# Side chains at the interface of a minibinder and an ASCH domain

The surface that this binder covered was made mostly of loops, with a few strand residues alongside. It offered an arginine and a lysine, the nonpolar faces of a tryptophan, a proline and a leucine, and several stretches of exposed backbone. It belonged to our target, an ASCH domain-containing protein from Streptomyces.

The target sequence: MKALTIRQPWADAIIHQTKRTENRTWKTTYRGPVLIHAGAAHDPQAAIYGPRPDIRSAILAIASITDCHYSDDGQCCGPWGNEHTYHWTLANVTPLPTPVPCKGRLGLWTPSDDVTTRATQQTEGNPR

The starting design, a minibinder of 74 residues: GVDLERARRALRNPRSDEEMARIQRRLIDDYRRTGSEEVLVVILDFYEKIAQIDNPRLKRLAREVEEIAEKVEQ

Predicted structure:
Amino acid sequence: MKALTIRQPWADAIIHQTKRTENRTWKTTYRGPVLIHAGAAHDPQAAIYGPRPDIRSAILAIASITDCHYSDDGQCCGPWGNEHTYHWTLANVTPLPTPVPCKGRLGLWTPSDDVTTRATQQTEGNPR
Amino acid sequence: GVDLERARRALRNPRSDEEMARIQRRLIDDYRRTGSEEVLVVILDFYEKIAQIDNPRLKRLAREVEEIAEKVEQ
């Protein structure tokens, strides 16, 4: 299963708010399940107060990538879509009861089988 | 700031591979001197774009960005 590393507070915005558009300078043809990973870094352009709990270096949720399109004016995807960027559409966001600690990586990356199993067991009704 | 916005615009629509390489080199060198998180974000945001180009200079820069990203995630 692929993972995507997202800087805080934007990972929390996906989990705890309404963010369903991820902004990237690169496109993808990947469609399907994706682990939402909060990276170690914070976006310095975000306001001082962002969504909580600000967990870092962990998988927070399972979602799906359902679309990827370029937006010039940023107006197609509500308040989360930036201009002059690719919009990656996320759906079916299922937060993990227990975040899975791991280091992030660039791009769409594949976590270890252990990390993937720890994440996917939590959404299949498996014990903690 | 304003300089980072100009860098983003140029990296989105570079005139050449050489221009892209010069901008990324400047950003990496600036980040290594200053530790600026704003500069780091621009470097990381354009990694996949430079990594896809079949150009030896850009491939070398992409490997430097990978090293930076790995340290950030430690």

The binder met this surface mainly through its third and fourth helices, and each step altered the best design so far and was compared with it. Every structure and every verdict on binding here came from computation, with no experiment behind it.

## Val41Glu

Let us begin in helix 3, where the binder's Val41 rested against Arg7 and Pro44 of the target. Changing it to glutamate was predicted to be very harmful. The model could no longer place the binder with confidence. A nearby arginine might seem to invite an acid, but this spot probably needed a compact, nonpolar side chain.

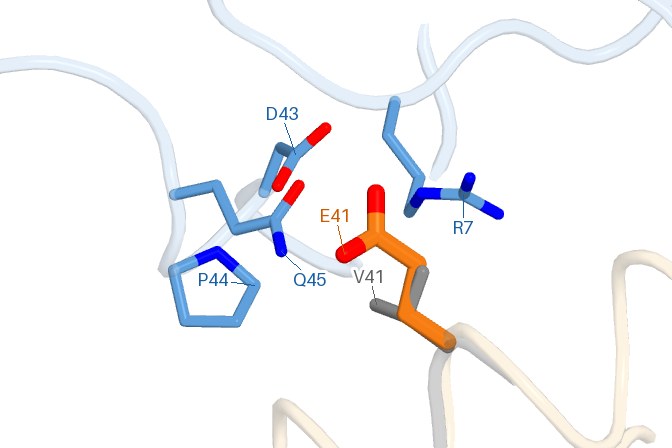
Val41Glu overlaid on the earlier design's pose, with the old side chain gray, the new one orange, and target residues, including Arg7 and Pro44, blue. Each close-up shows one of several predicted models, with close polar atoms joined by dashes; some don't hold up in repeat predictions, and the text doesn't count them.

## Leu44Tyr

One turn along, the binder's Leu44, which only grazed the target's Arg7 and Leu106, became tyrosine. By the model, this variant was far less likely to bind. No reliable pose emerged, perhaps because there was no room for the larger ring.

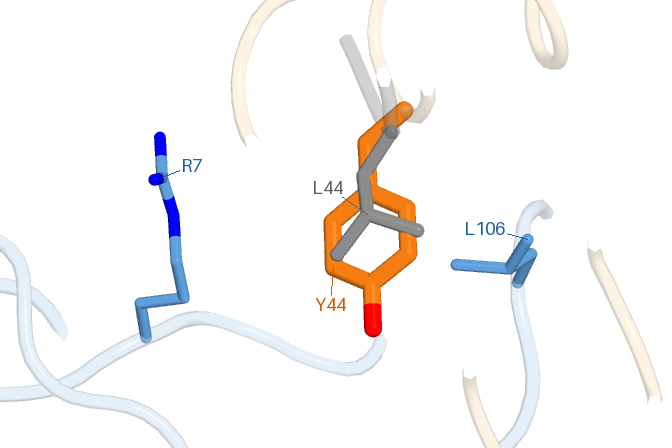
Leu44Tyr beside target residues Arg7 and Leu106.

## Glu48Asn

The next step put asparagine at Glu48, a binder residue that lay against the target's Trp26 and Gly107, hydrogen bonding to the tryptophan and to the glycine's backbone. The predicted harm was large, and the binder's placement became uncertain. Asparagine is shorter and neutral, so it plausibly could not hold both partners.

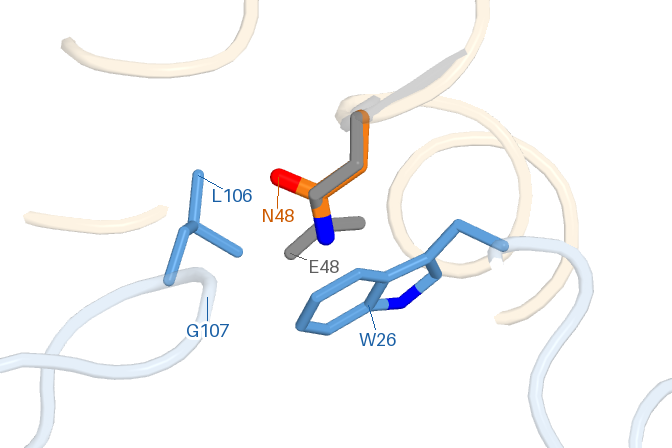
Glu48Asn superimposed on the earlier pose, near the target's Trp26 and Gly107.

## Val72Trp

Over in helix 4, tryptophan replaced the binder's Val72, which had brushed Ala40 and Ala41 of the target. The model rated binding much less likely. The ring did settle against Ala41, but the binder's neighboring Glu73 lost its packing against Ala40, which suggested that the added bulk had disturbed the local fit.

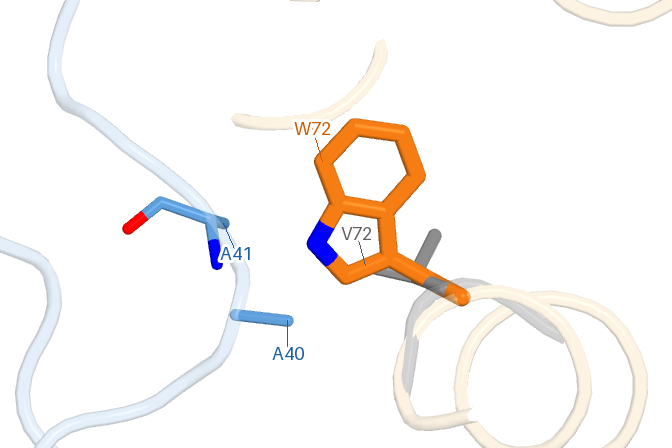
Val72Trp with the target's Ala40 and Ala41.

## Glu73Leu

What about Glu73 itself? It sat against the target's Ala40 and Gly104 and hydrogen bonded to the backbone of each. Leucine in its place was predicted to be severely harmful, and left no trustworthy pose. A hydrocarbon side chain cannot accept hydrogen bonds, and their loss was the likely cause.

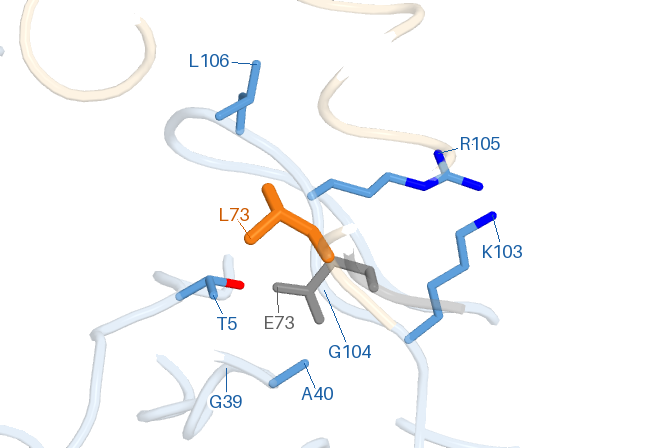
Glu73Leu among target residues including Ala40, Lys103 and Gly104.

## Gln74Asp

Still working from the starting design, this step changed the binder's last residue, Gln74, to aspartate. The glutamine had made only glancing contact with the target's Lys103. The mutation was predicted to be helpful and was carried forward. Asp74 formed a salt bridge with Lys103, and that pairing of opposite charges probably explained the gain.

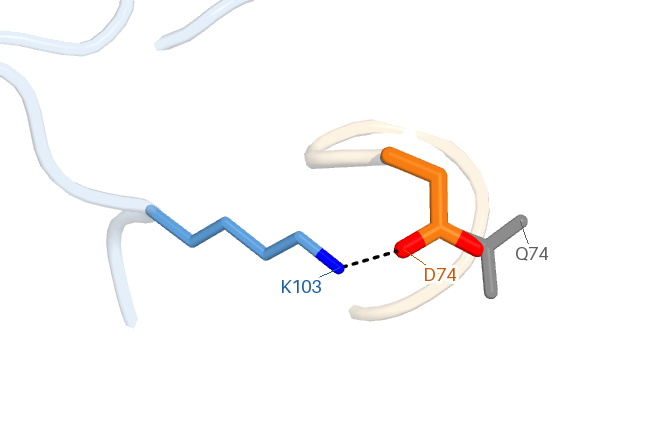
Gln74Asp next to Lys103 of the target.

## Glu38Val and Phe46Tyr

Two mutations then came together in helix 3. Glu38, which leaned on the target's Pro44, became valine, and Phe46, which lay against the target's Thr25, became tyrosine. The resulting design was more likely to bind, by the model, and both mutations were kept.

Val38 touched the target's Gln45 as well as Pro44, while Tyr46 stayed on Thr25. A nonpolar side chain may have suited the proline better than a charged one, but neither mutation was tested alone, so we cannot divide the credit.

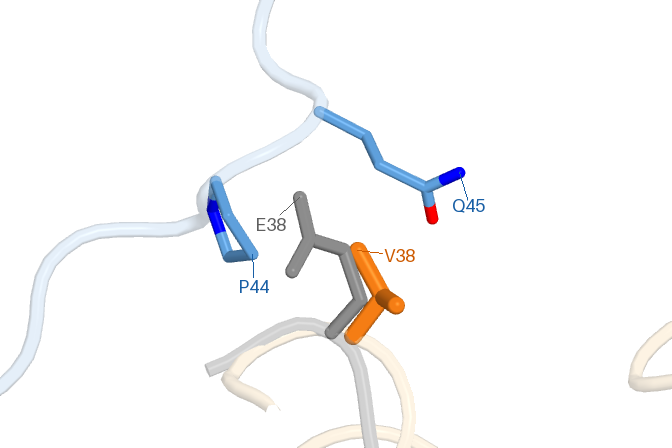
Glu38Val facing target residues Pro44 and Gln45.

## Val38Tyr

The binder's new Val38, in contact with Pro44 and Gln45, was in turn exchanged for tyrosine. The prediction was that this helped, so the best design so far now carried Tyr38, Tyr46 and Asp74. Tyr38 preserved both contacts and added a hydrogen bond to the backbone of the target's Pro44. Its advantage seemed to lie in combining a broad ring for packing with a hydroxyl for bonding.

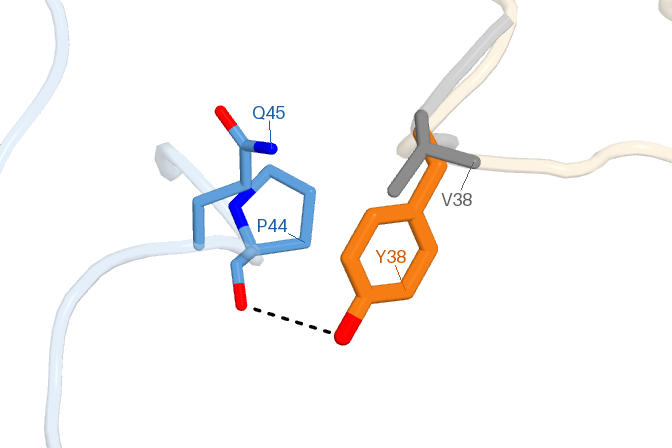
Val38Tyr alongside the target's Pro44 and Gln45.

## Glu48Tyr

Tyrosine was next tried at the binder's Glu48, the hydrogen-bonding partner of the target's Trp26 and Gly107. Here the model made binding far less likely. The ring still rested on both residues, but both hydrogen bonds were gone. Packing alone apparently could not replace what the carboxylate had supplied.

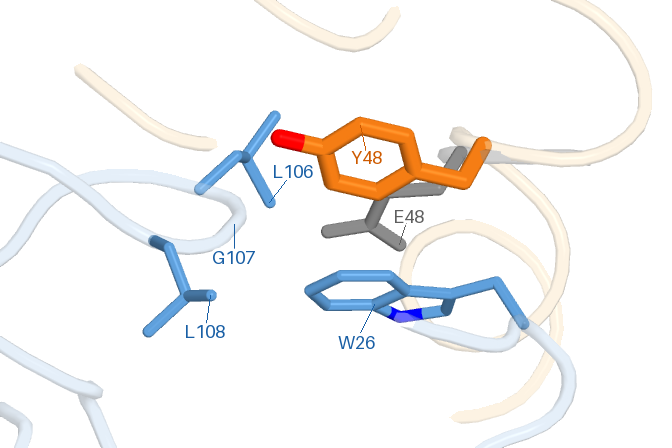
Glu48Tyr with target residues Trp26, Leu106, Gly107 and Leu108.

## Glu66Asp

In helix 4, the binder's Glu66, which scarcely reached the target's Leu106, was shortened by one carbon to aspartate. This was predicted to be very harmful. Aspartate kept the same charge and the same faint contact, so the contacts did not explain the result.

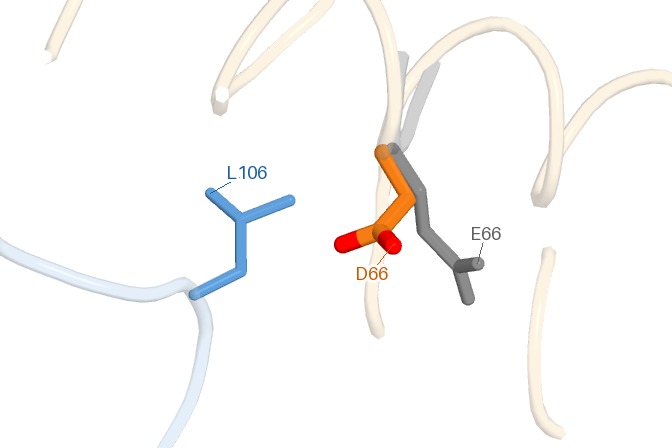
Glu66Asp near the target's Leu106.

## Asp45Trp

The binder's Asp45 made a salt bridge with the target's Arg7 and a backbone hydrogen bond to its Thr25. With tryptophan there, the design was much less likely to bind, by the model.

The backbone bond survived, the ring spread over the target's Asn23, Arg24 and Thr25, and the binder's Glu73 picked up packing against Ala40. But the salt bridge disappeared, as did the hydrogen bond from Tyr38 to Pro44 and the packing of Glu48 against Gly107. The added surface seemingly could not make up for those losses.

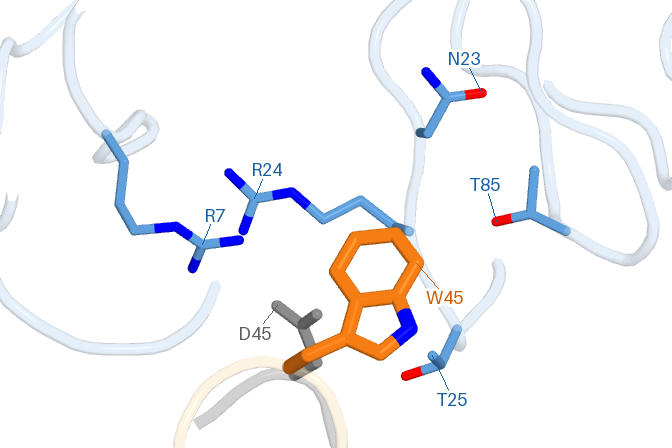
Asp45Trp amid target residues including Arg7, Asn23, Arg24 and Thr25.

## Glu48Arg

This step reversed the charge of the binder's Glu48, putting arginine where glutamate had bonded to the target's Trp26 and Gly107. The model judged it highly harmful and found no convincing arrangement of the complex. Arginine donates hydrogen bonds where glutamate accepts them. Taken with asparagine and tyrosine, it pointed to a need for a charged acceptor of glutamate's length.

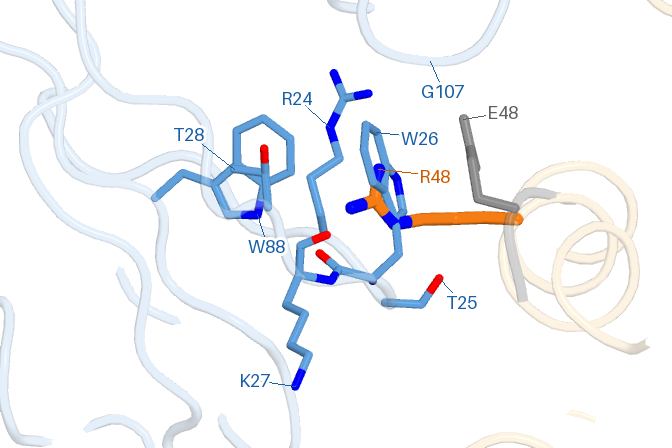
Glu48Arg laid over the earlier pose, with target residues including Trp26, Lys27 and Gly107.

## Glu37Thr and Tyr46His

In another double mutation, the binder's Glu37, lying on the target's Pro44, became threonine, while Tyr46, on the target's Thr25, became histidine. Together they left the design far less likely to bind, according to the model. Each new residue kept its predecessor's partner, so the contacts offered no explanation, and either mutation or both could have been responsible.

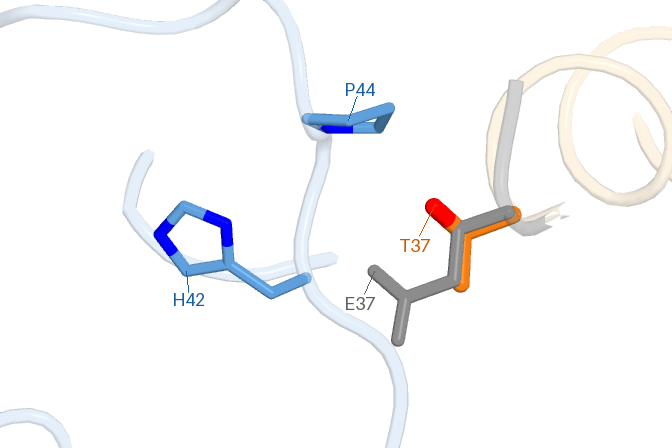
Glu37Thr beside His42 and Pro44 of the target.

## Tyr38Thr

Threonine then replaced the binder's Tyr38, which had covered the target's Pro44 and Gln45 and bonded to the proline's backbone. The mutation was predicted to be harmful, though less so than the previous pair. Thr38 retained only the packing against Pro44. Although it too carried a hydroxyl, it was probably too short to make tyrosine's hydrogen bond.

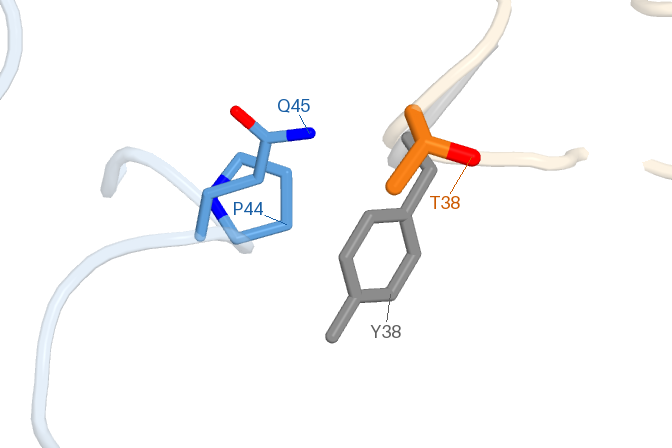
Tyr38Thr with target residues Pro44 and Gln45.

## Val41Tyr and Glu66Val

This step spanned two binder helices. Val41, against the target's Arg7 and Pro44, became tyrosine, and Glu66, just grazing the target's Leu106, became valine. Binding became much less likely in the model's estimate.

Tyr41 held on to Arg7 but lost Pro44, and Val66 remained at the fringe of Leu106. The ring may have fitted poorly where valine had sat, but both positions had already been sensitive to single mutations, so the blame could not be assigned.

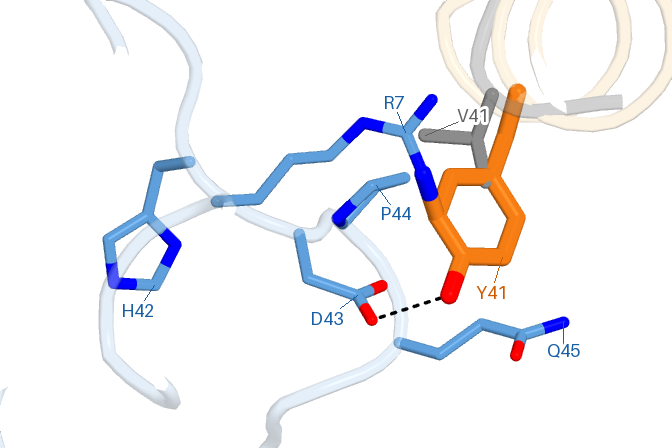
Val41Tyr near target residues including Arg7 and Pro44.

## Arg12Val

From helix 1, the binder's Arg12 lay against His84, on a strand of the target. Substituting valine was predicted to do great harm. Val12 only skimmed the target's Tyr70 and His84, which suggested that a long side chain was needed to span the gap.

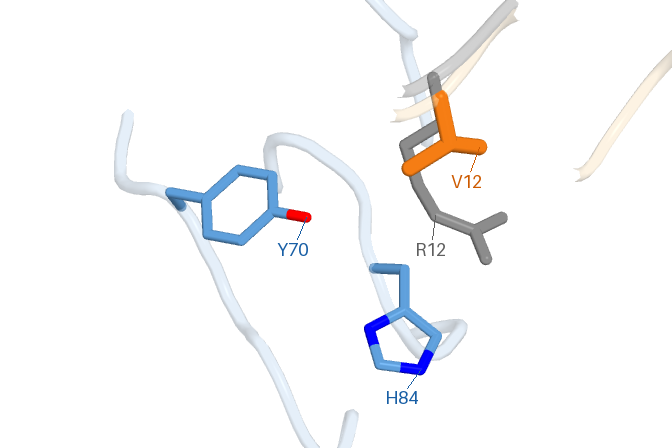
Arg12Val opposite the target's Tyr70 and His84.

## Arg12Lys and Asp45Asn

Here the binder's Arg12, resting on the target's His84, became lysine, and Asp45, paired with the target's Arg7 and backbone-bonded to Thr25, became asparagine. The combination was predicted to be very harmful.

Lys12 hardly met His84. Asn45 kept the backbone bond, but offered Arg7 a hydrogen bond in place of a salt bridge. Losing arginine's flat guanidinium group, aspartate's charge or both could have mattered, and this step could not separate them.

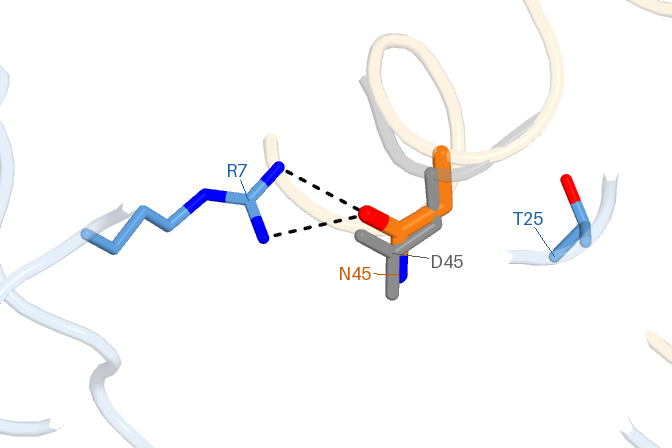
Asp45Asn with Arg7 and Thr25 of the target.

## The design with Glu38Tyr, Phe46Tyr and Gln74Asp

The best design overall was the one reached at the Val38Tyr step. It differed from the start at three positions, had a confidently predicted interface, and was far more likely to bind, by the model.

Its sequence: GVDLERARRALRNPRSDEEMARIQRRLIDDYRRTGSEYVLVVILDYYEKIAQIDNPRLKRLAREVEEIAEKVED

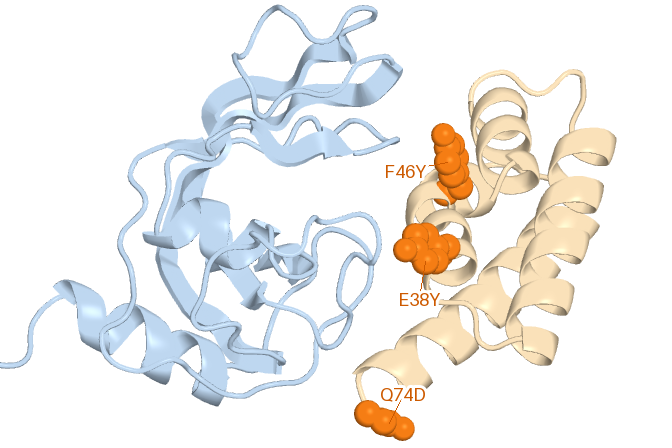
The whole final complex, with the target pale blue, the binder pale orange, and side chains that differ from the start as orange spheres.

So what did this target want from a binder? Above all, the predictions favored acidic side chains with specific partners: Asp45 and Asp74 for the target's Arg7 and Lys103, Glu48 for Trp26 and the Gly107 backbone, and Glu73 for the backbones of Ala40 and Gly104.

Around the target's Pro44, they favored a small, nonpolar Val41 and a Tyr38 able both to pack and to hydrogen bond. Against the target's His84, they favored the long Arg12. The binder's Glu37 and Tyr46 added packing but were changed only in pairs, while its Tyr47 and Ala69 covered the target's Leu106 and were never varied.

The predictions argued against removing those acids, putting a charge at position 41, shortening the side chains at 12, 38 or 66, and placing large rings at 44 or 72. Even positions that hardly met the target could be sensitive, and the single mutations that the model favored added a salt bridge or a hydrogen bond while keeping the residue's existing partners.